# Mutating a nanobody against an ADF-H domain-containing protein

The target is an ADF-H domain-containing protein from sordariomyceta: MLGCHHPSAMNGLDAPEIAAAYEAVRSDKDTTNWLLVSHAAGSGQKLTLSRTGSGGVAELSSALDDAQVQYGYARVEYANDKESRRVKFVLVVWIGEGTGVMRKARVSVESGDVKRALAHHSIAVTASDRADLDEGDLVARLRKVGGADYNGGRG

The starting nanobody, numbered sequentially along its chain, is: QVQLQESGGGLVQAGGSLRLSCAASRSISPSLSMNWYRQPPGMQRELVATILASGRIIYADSVKGRFTISRDRARNTVYLQMNSLKPEDTGVYYCNAGPIPNVSPDVPNYWGQGTQVTVSS

Computed backbone of the complex, before any changes:
């Protein structure tokens, strides 16, 4: 008998690597501006930090795997008007077209856990096509939501 | 071009303390995190503590309250003070300067050779 109990809410999102990458992406003093959370090797449900980078949303988009569900978090900087710039954060829920049915079925619940772990984001984008992650389009969406993300727990 | 050298490892009884040092051969870019990892016997390497570029410090839950990471920029040295050591803290400890994790070829990523820590009970 497999007598272990799955620890509640652990699924790997409490790893210090994810916390450190998240804080790095949020900081303007760190060159890291995106992170990617993927499933650990095998068919399990454990999530791990698989990559980070400094090349922005375009680099994140190119790192996505068409056979996986993955979760991205990116710092996006844009001109608000002629003289001001804004920094906003985007959560990406990536569902690769080649992803298996069982993996897709978990996305609804799993993405909720990811959103709580990476809580400070202005928008969450679900994508199966890299075209959905075009930076210009993301900026347009960020401009529309505007203002402080009060309900995102920004404090 | 930057070399990291750990020291201070060794054998210690449970409940004891060790202080690891990581000396850099030259100044490390302030945009990099300074990190300690460990690899327990037969297990994967895991993050223990980090000082992010922002100055924010993150610890693994298993060491929080017992370990303290600190930095002396004048000596190009990062420390890991390890108190109340347990047998499960046994492993090779690696100093690292870089992003977490470093899979981007455009960002410097420096590793030390590692220092063995063995906690006996």
């Amino acid at each position: 008998m497999l007598g272990c109990h799955h620890p509640s809410a652990m699924n790997g999102l409490d790893a210090p690597e994810i916390a450190a990458a998240y804080e790095a992406v949020r900081s303007d003093k760190d060159t890291t501006n995106w992170l990617l959370v993927s499933h650990a090797a095998g068919s399990g449900q454990k999530l791990t930090l698989s990559r980070t980078g400094s090349g922005g949303v375009a680099e994140l988009s190119s790192a996505l795997d068409d056979a996986q569900v993955q979760y991205g978090y990116a710092r996006v900087e844009y001109a608000n008007d002629k003289e001001s710039r804004r920094v906003k954060f985007v959560l990406v829920v990536w569902i690769g077209e080649g992803t298996g049915v069982m993996r897709k079925a978990r996305v609804s619940v799993e993405s909720g856990d990811v959103k709580r772990a990476l809580a400070h984001h202005s928008i969450a984008v679900t994508a199966s096509d890299r075209a959905d992650l075009d930076e210009g389009d993301l900026v347009a969406r960020l401009r529309k939501v505007g203002g402080a993300d009060y309900n995102g727990g920004r404090g | 071009q930057v070399q990291l050298q750990e020291s201070g490892g060794g054998l210690v009884q449970a409940g004891g303390s060790l202080r690891l040092s990581c000396a850099a051969s030259r100044s490390i870019s302030p945009s990099l995190s300074m990190n300690w990892y460990r690899q327990p016997p037969g297990m994967q390497r895991e993050l223990v503590a980090t000082i992010l570029a922002s100055g924010r410090i993150i610890y693994a839950d298993s060491v929080k309250g017992r370990f303290t990471i600190s930095r002396d920029r004048a000596r190009n040295t990062v420390y890991l003070q390890m108190n109340s050591l347990k047998p499960e803290d046994t492993g090779v400890y690696y100093c690292n300067a870089g992003p977490i994790p470093n899979v981007s070829p455009d960002v410097p990523n420096y590793w030390g050779q590692g220092t063995q820590v063995t906690v006996s009970s």

All structures and mutation effects described here are computed predictions, not measurements.

## A53G

Problem: Ala53, in the binder's CDR2, packs against Asp30 in a target loop. What happens without its methyl group?

Solution: Predicted affinity is lower. Gly53 only grazes target Lys29 and Asp30, and the lost packing seems to outweigh a new backbone hydrogen bond from binder Ile100 to target Thr52.

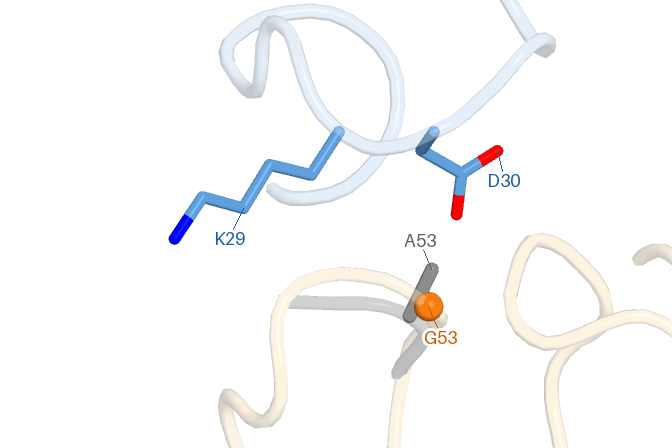
A53G near target Lys29 and Asp30, with the old side chain gray, the new one orange and target residues blue. The close-ups each come from a single predicted structure, whose polar contacts are dashed; the description keeps to bonds found in a majority of the models.

## S31T and A53G

Problem: Binder Ser31, in CDR1, skims target Lys29, Asp30 and Thr31, while Ala53 touches Asp30. How does S31T fare together with A53G?

Solution: The mutant scores below the parent. Binder Thr31 meets target Lys29, but Gly53 has no stable contact. A53G was unfavorable alone, so it may account for the decline.

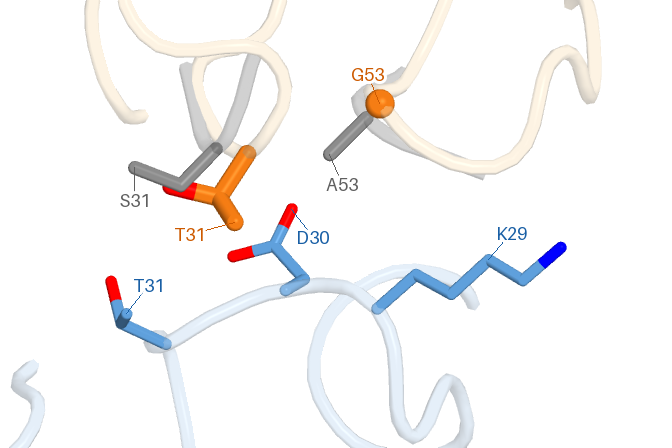
S31T and A53G beside target Lys29, Asp30 and Thr31.

## P99D

Problem: Pro99, in the binder's CDR3, brushes target loop residue Thr32. Does aspartate suit this spot?

Solution: P99D is computed to be unfavorable. Asp99 finds no lasting partner, and binder Ala53 loses target Asp30. A negative charge may be unwelcome near this acidic loop residue.

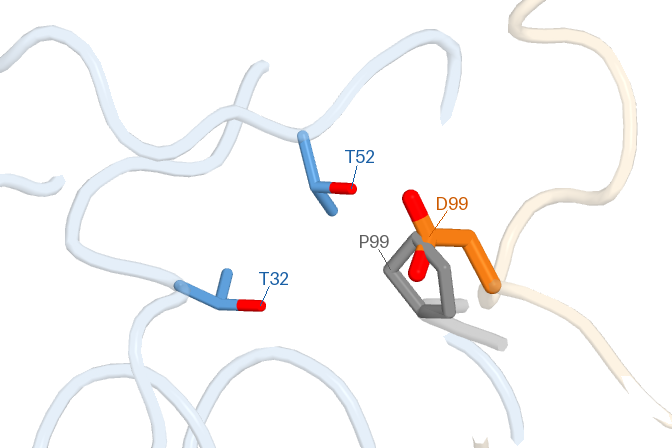
P99D with target Thr32 and Thr52.

## R56G and V103S

Problem: Binder Arg56 (CDR2) packs and forms a salt bridge with Glu23 on a target helix, and Val103 (CDR3) rests on Arg51 in a target strand. What if both shrink?

Solution: Predicted affinity is much lower. Gly56 loses contact and Ser103 only grazes target Thr52 and Gly53. New hydrogen bonds from binder Asn102 and Ser104 apparently cannot compensate, though the blame cannot be divided between the mutations.

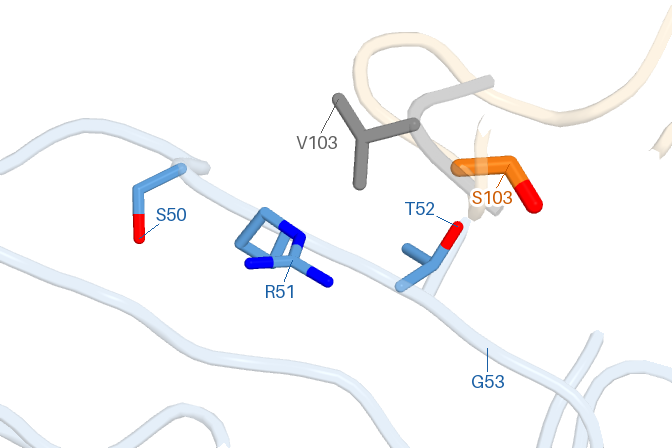
V103S beside target Ser50, Arg51, Thr52 and Gly53.

## R56K

Problem: Can lysine stand in for binder Arg56 in its salt bridge and packing with target Glu23?

Solution: Predicted affinity is essentially unchanged, and the parent stays. Lys56 keeps the salt bridge without the packing, suggesting that charge matters more than shape here.

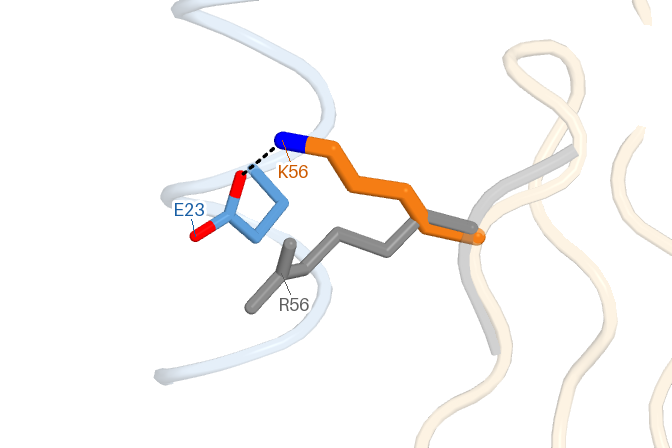
R56K next to target Glu23.

## S31T and P99N

Problem: Binder Ser31 and Pro99 both lie lightly against the target loop spanning Lys29 to Thr32. What do threonine and asparagine do there?

Solution: The pair is predicted to stabilize the complex, and this mutant becomes the parent. Binder Thr31 packs against target Thr31, and Asn99 hydrogen-bonds to target Thr32. A neutral amide may suit this loop better than aspartate did, but neither mutation is tested alone.

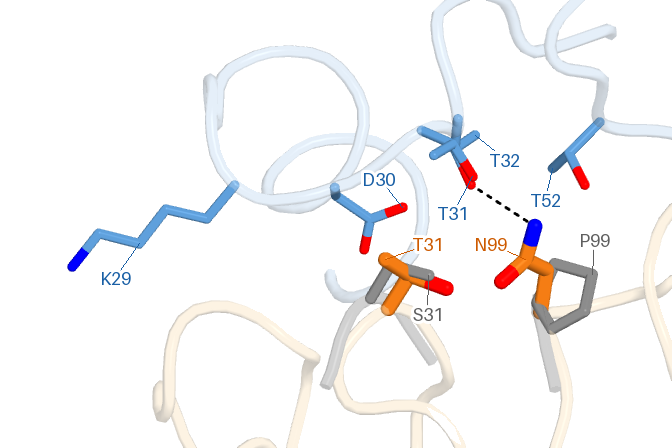
S31T and P99N with target Lys29, Asp30, Thr31, Thr32 and Thr52.

## S54W

Problem: Binder Ser54, in CDR2, makes only glancing contact with target Ser27 and Lys29. What does tryptophan's large ring do?

Solution: This mutant scores far below the parent. Trp54 lies against target Ala24, Ser27, Lys29 and Asp30, but binder Leu52 loses the helix and binder Thr31 loses the loop. The ring probably pushes its neighbors out of place.

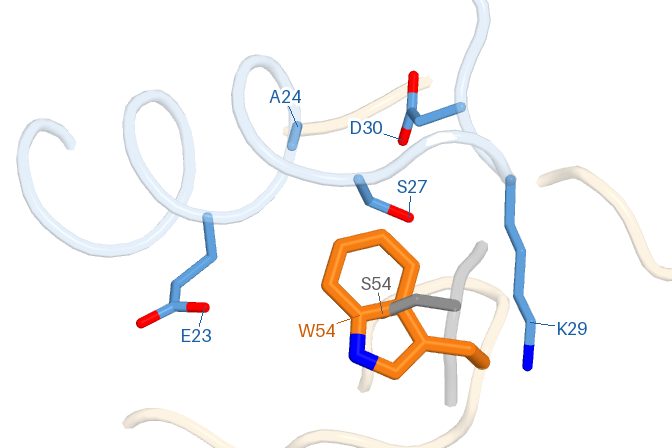
S54W among target Glu23, Ala24, Ser27, Lys29 and Asp30.

## A53T

Problem: Binder Ala53 sits against target Asp30. How does a branched side chain with a hydroxyl compare?

Solution: A53T underperforms in silico. Thr53 hydrogen-bonds to Asp30 in place of packing, and the contact between binder Thr31 and target Thr31 disappears. A short, branched residue may fit this loop awkwardly.

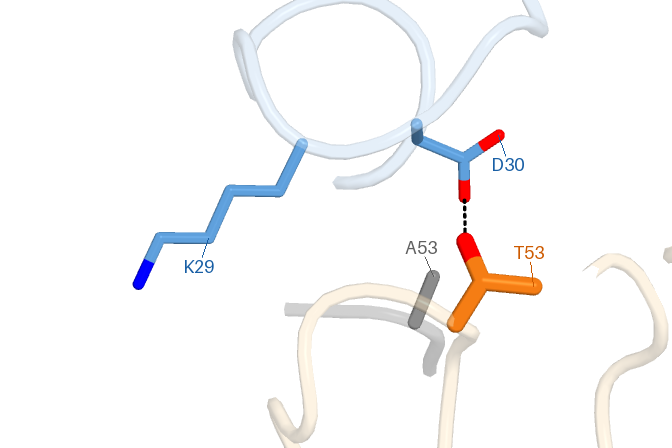
A53T near target Lys29 and Asp30.

## I58L

Problem: Binder Ile58, in CDR2, covers Pro16 and Ala20 on the target helix. Is its isomer leucine equivalent?

Solution: The swap is predicted to destabilize the complex. Leu58 keeps Ala20 but trades Pro16 for Ala19. Isoleucine's branching may better match this shallow, nonpolar surface.

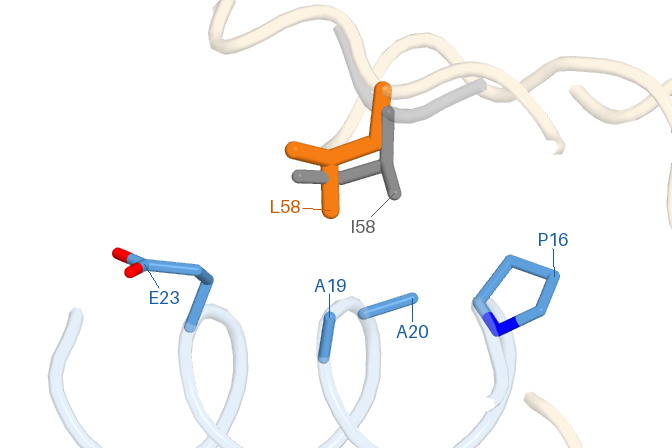
I58L against target Pro16, Ala19, Ala20 and Glu23.

## L52I and Y59L

Problem: In the binder's CDR2, Leu52 packs against target Ala20 and Glu23, while Tyr59 just reaches Pro16. What follows from changing both?

Solution: Predicted affinity is lower. Ile52 retains only Glu23, and Leu59 still just reaches Pro16. Reduced helix coverage is a plausible cause, although Y59L could also contribute.

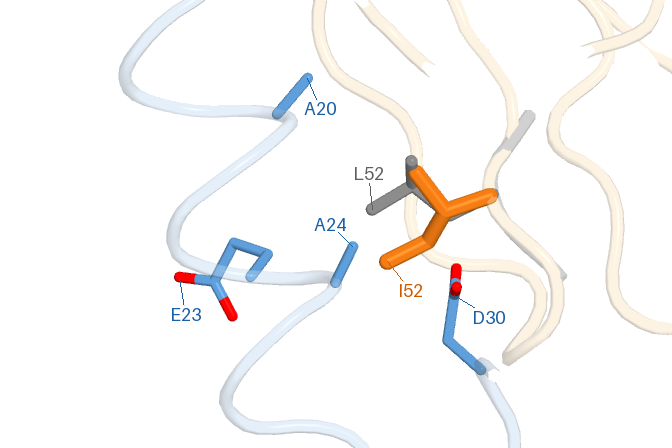
L52I with target Ala20, Glu23, Ala24 and Asp30.

## N102S

Problem: Binder Asn102, in CDR3, has no consistent contact with the target. Does a smaller polar residue matter?

Solution: The mutant scores about level with the parent, which is kept. Ser102 merely brushes target Thr52, so neither side chain seems to contribute much.

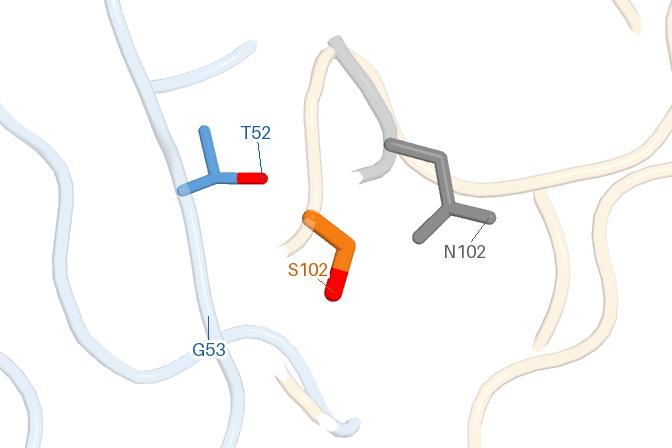
N102S near target Thr52 and Gly53.

## R56Y and N99G

Problem: Binder Arg56 pairs with target Glu23, and Asn99 hydrogen-bonds to target Thr32. How do tyrosine and glycine fare in their places?

Solution: The combination is computed to be strongly unfavorable. Tyr56 packs against Glu23 without a salt bridge, and Gly99 loses contact. Either loss could matter, but both mutants lacking a positive charge at 56 fall steeply, whereas lysine holds level.

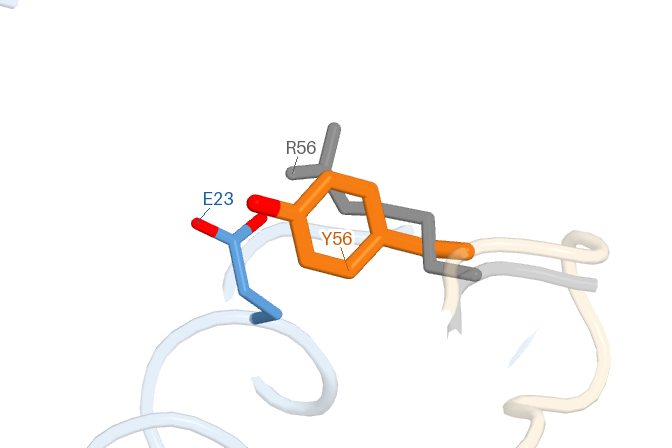
R56Y beside target Glu23.

## S104F

Problem: Binder Ser104, in CDR3, lightly touches target Ser54. What happens with an aromatic ring here?

Solution: S104F underperforms the parent in silico. Phe104 gains packing against target Arg51, so the contacts do not explain the result.

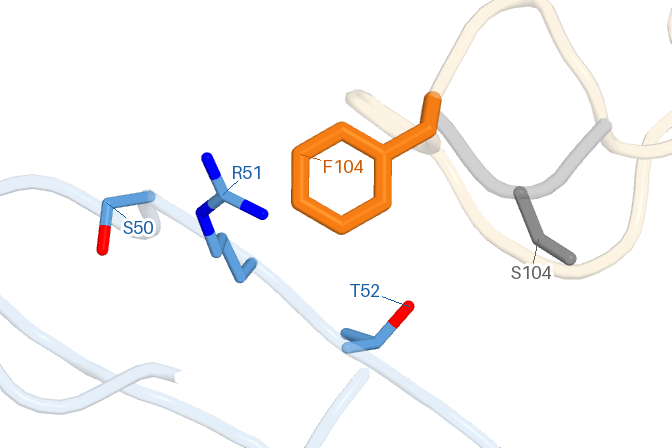
S104F near target Ser50, Arg51 and Thr52, with the old binder overlaid on the new pose.

## A53Q

Problem: Binder Ala53 still rests on target Asp30. What does a longer, flexible polar side chain do?

Solution: Predicted affinity is higher, and A53Q joins the parent. Gln53 packs against target Asp30 and Thr31 and hydrogen-bonds to both the side chain and backbone of the latter. It probably has the reach, which glycine and threonine lack, to add bonds while still packing.

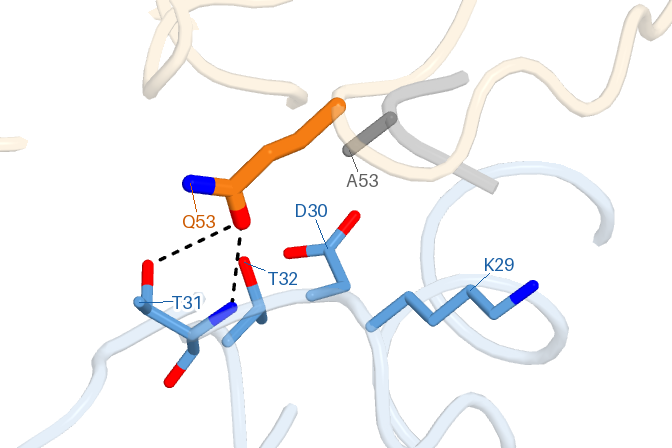
A53Q with target Lys29, Asp30, Thr31 and Thr32.

## P101G

Problem: Binder Pro101, in CDR3, packs against Leu49 on the target strand. What if its rigid ring is removed?

Solution: The mutant outperforms the parent in silico and is carried forward. Gly101 forms a backbone-to-backbone hydrogen bond with target Thr52, and the backbone of binder Asn102 also bonds to Thr52. Glycine offers flexibility and the backbone NH that proline lacks, which likely lets CDR3 settle against the strand.

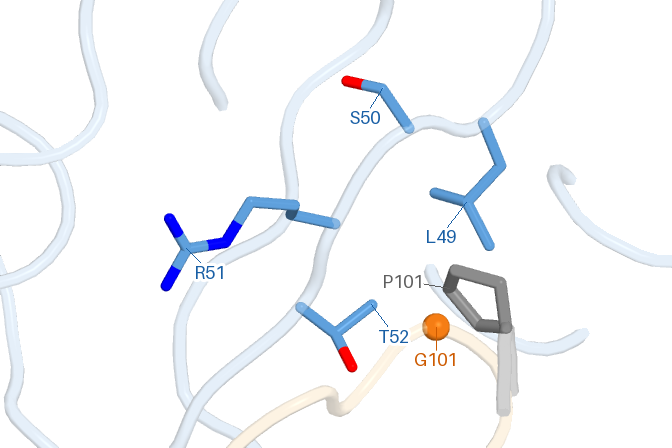
P101G along target Leu49, Ser50, Arg51 and Thr52.

## What this target wants

The best design carries S31T, A53Q, P99N and P101G. Its predicted affinity is far higher than that of the starting nanobody, and its interface is modelled with confidence.

Its sequence is: QVQLQESGGGLVQAGGSLRLSCAASRSISPTLSMNWYRQPPGMQRELVATILQSGRIIYADSVKGRFTISRDRARNTVYLQMNSLKPEDTGVYYCNAGNIGNVSPDVPNYWGQGTQVTVSS

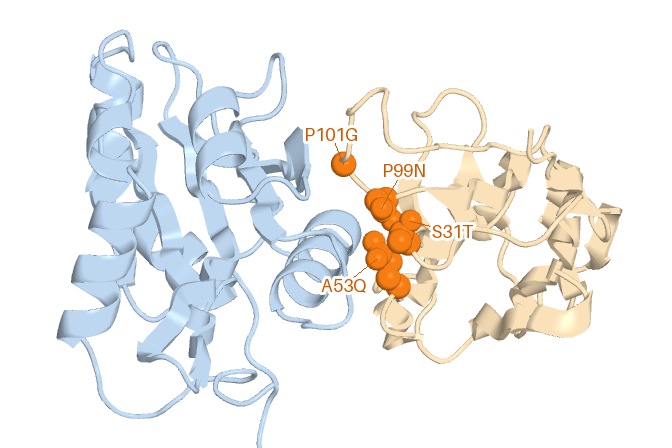
The final complex, with the target pale blue, the binder pale orange and side chains that differ from the start as orange spheres.

On the target helix, the predictions favor a positive charge at binder position 56 facing Glu23, with Leu52 and Ile58 packing alongside. Framework residues Leu47 and Ala60 cover target Pro16, though neither is varied.

At the target's Asp30 to Thr32 loop, they favor neutral polar residues, notably the long glutamine at binder position 53. Binder Thr31 and Asn99 are supported only as a pair, and the Asn99 hydrogen bond is not among the final contacts.

Along the target strand, they favor glycine at binder position 101, with the backbone of residues 100 to 102 bonding to target Thr52 and Val103 resting on target Arg51.

The predictions argue against large aromatics at binder positions 54 and 104, aspartate at 99, glycine or threonine at 53, leucine at 58 and, judging from double mutants, losing the charge at 56.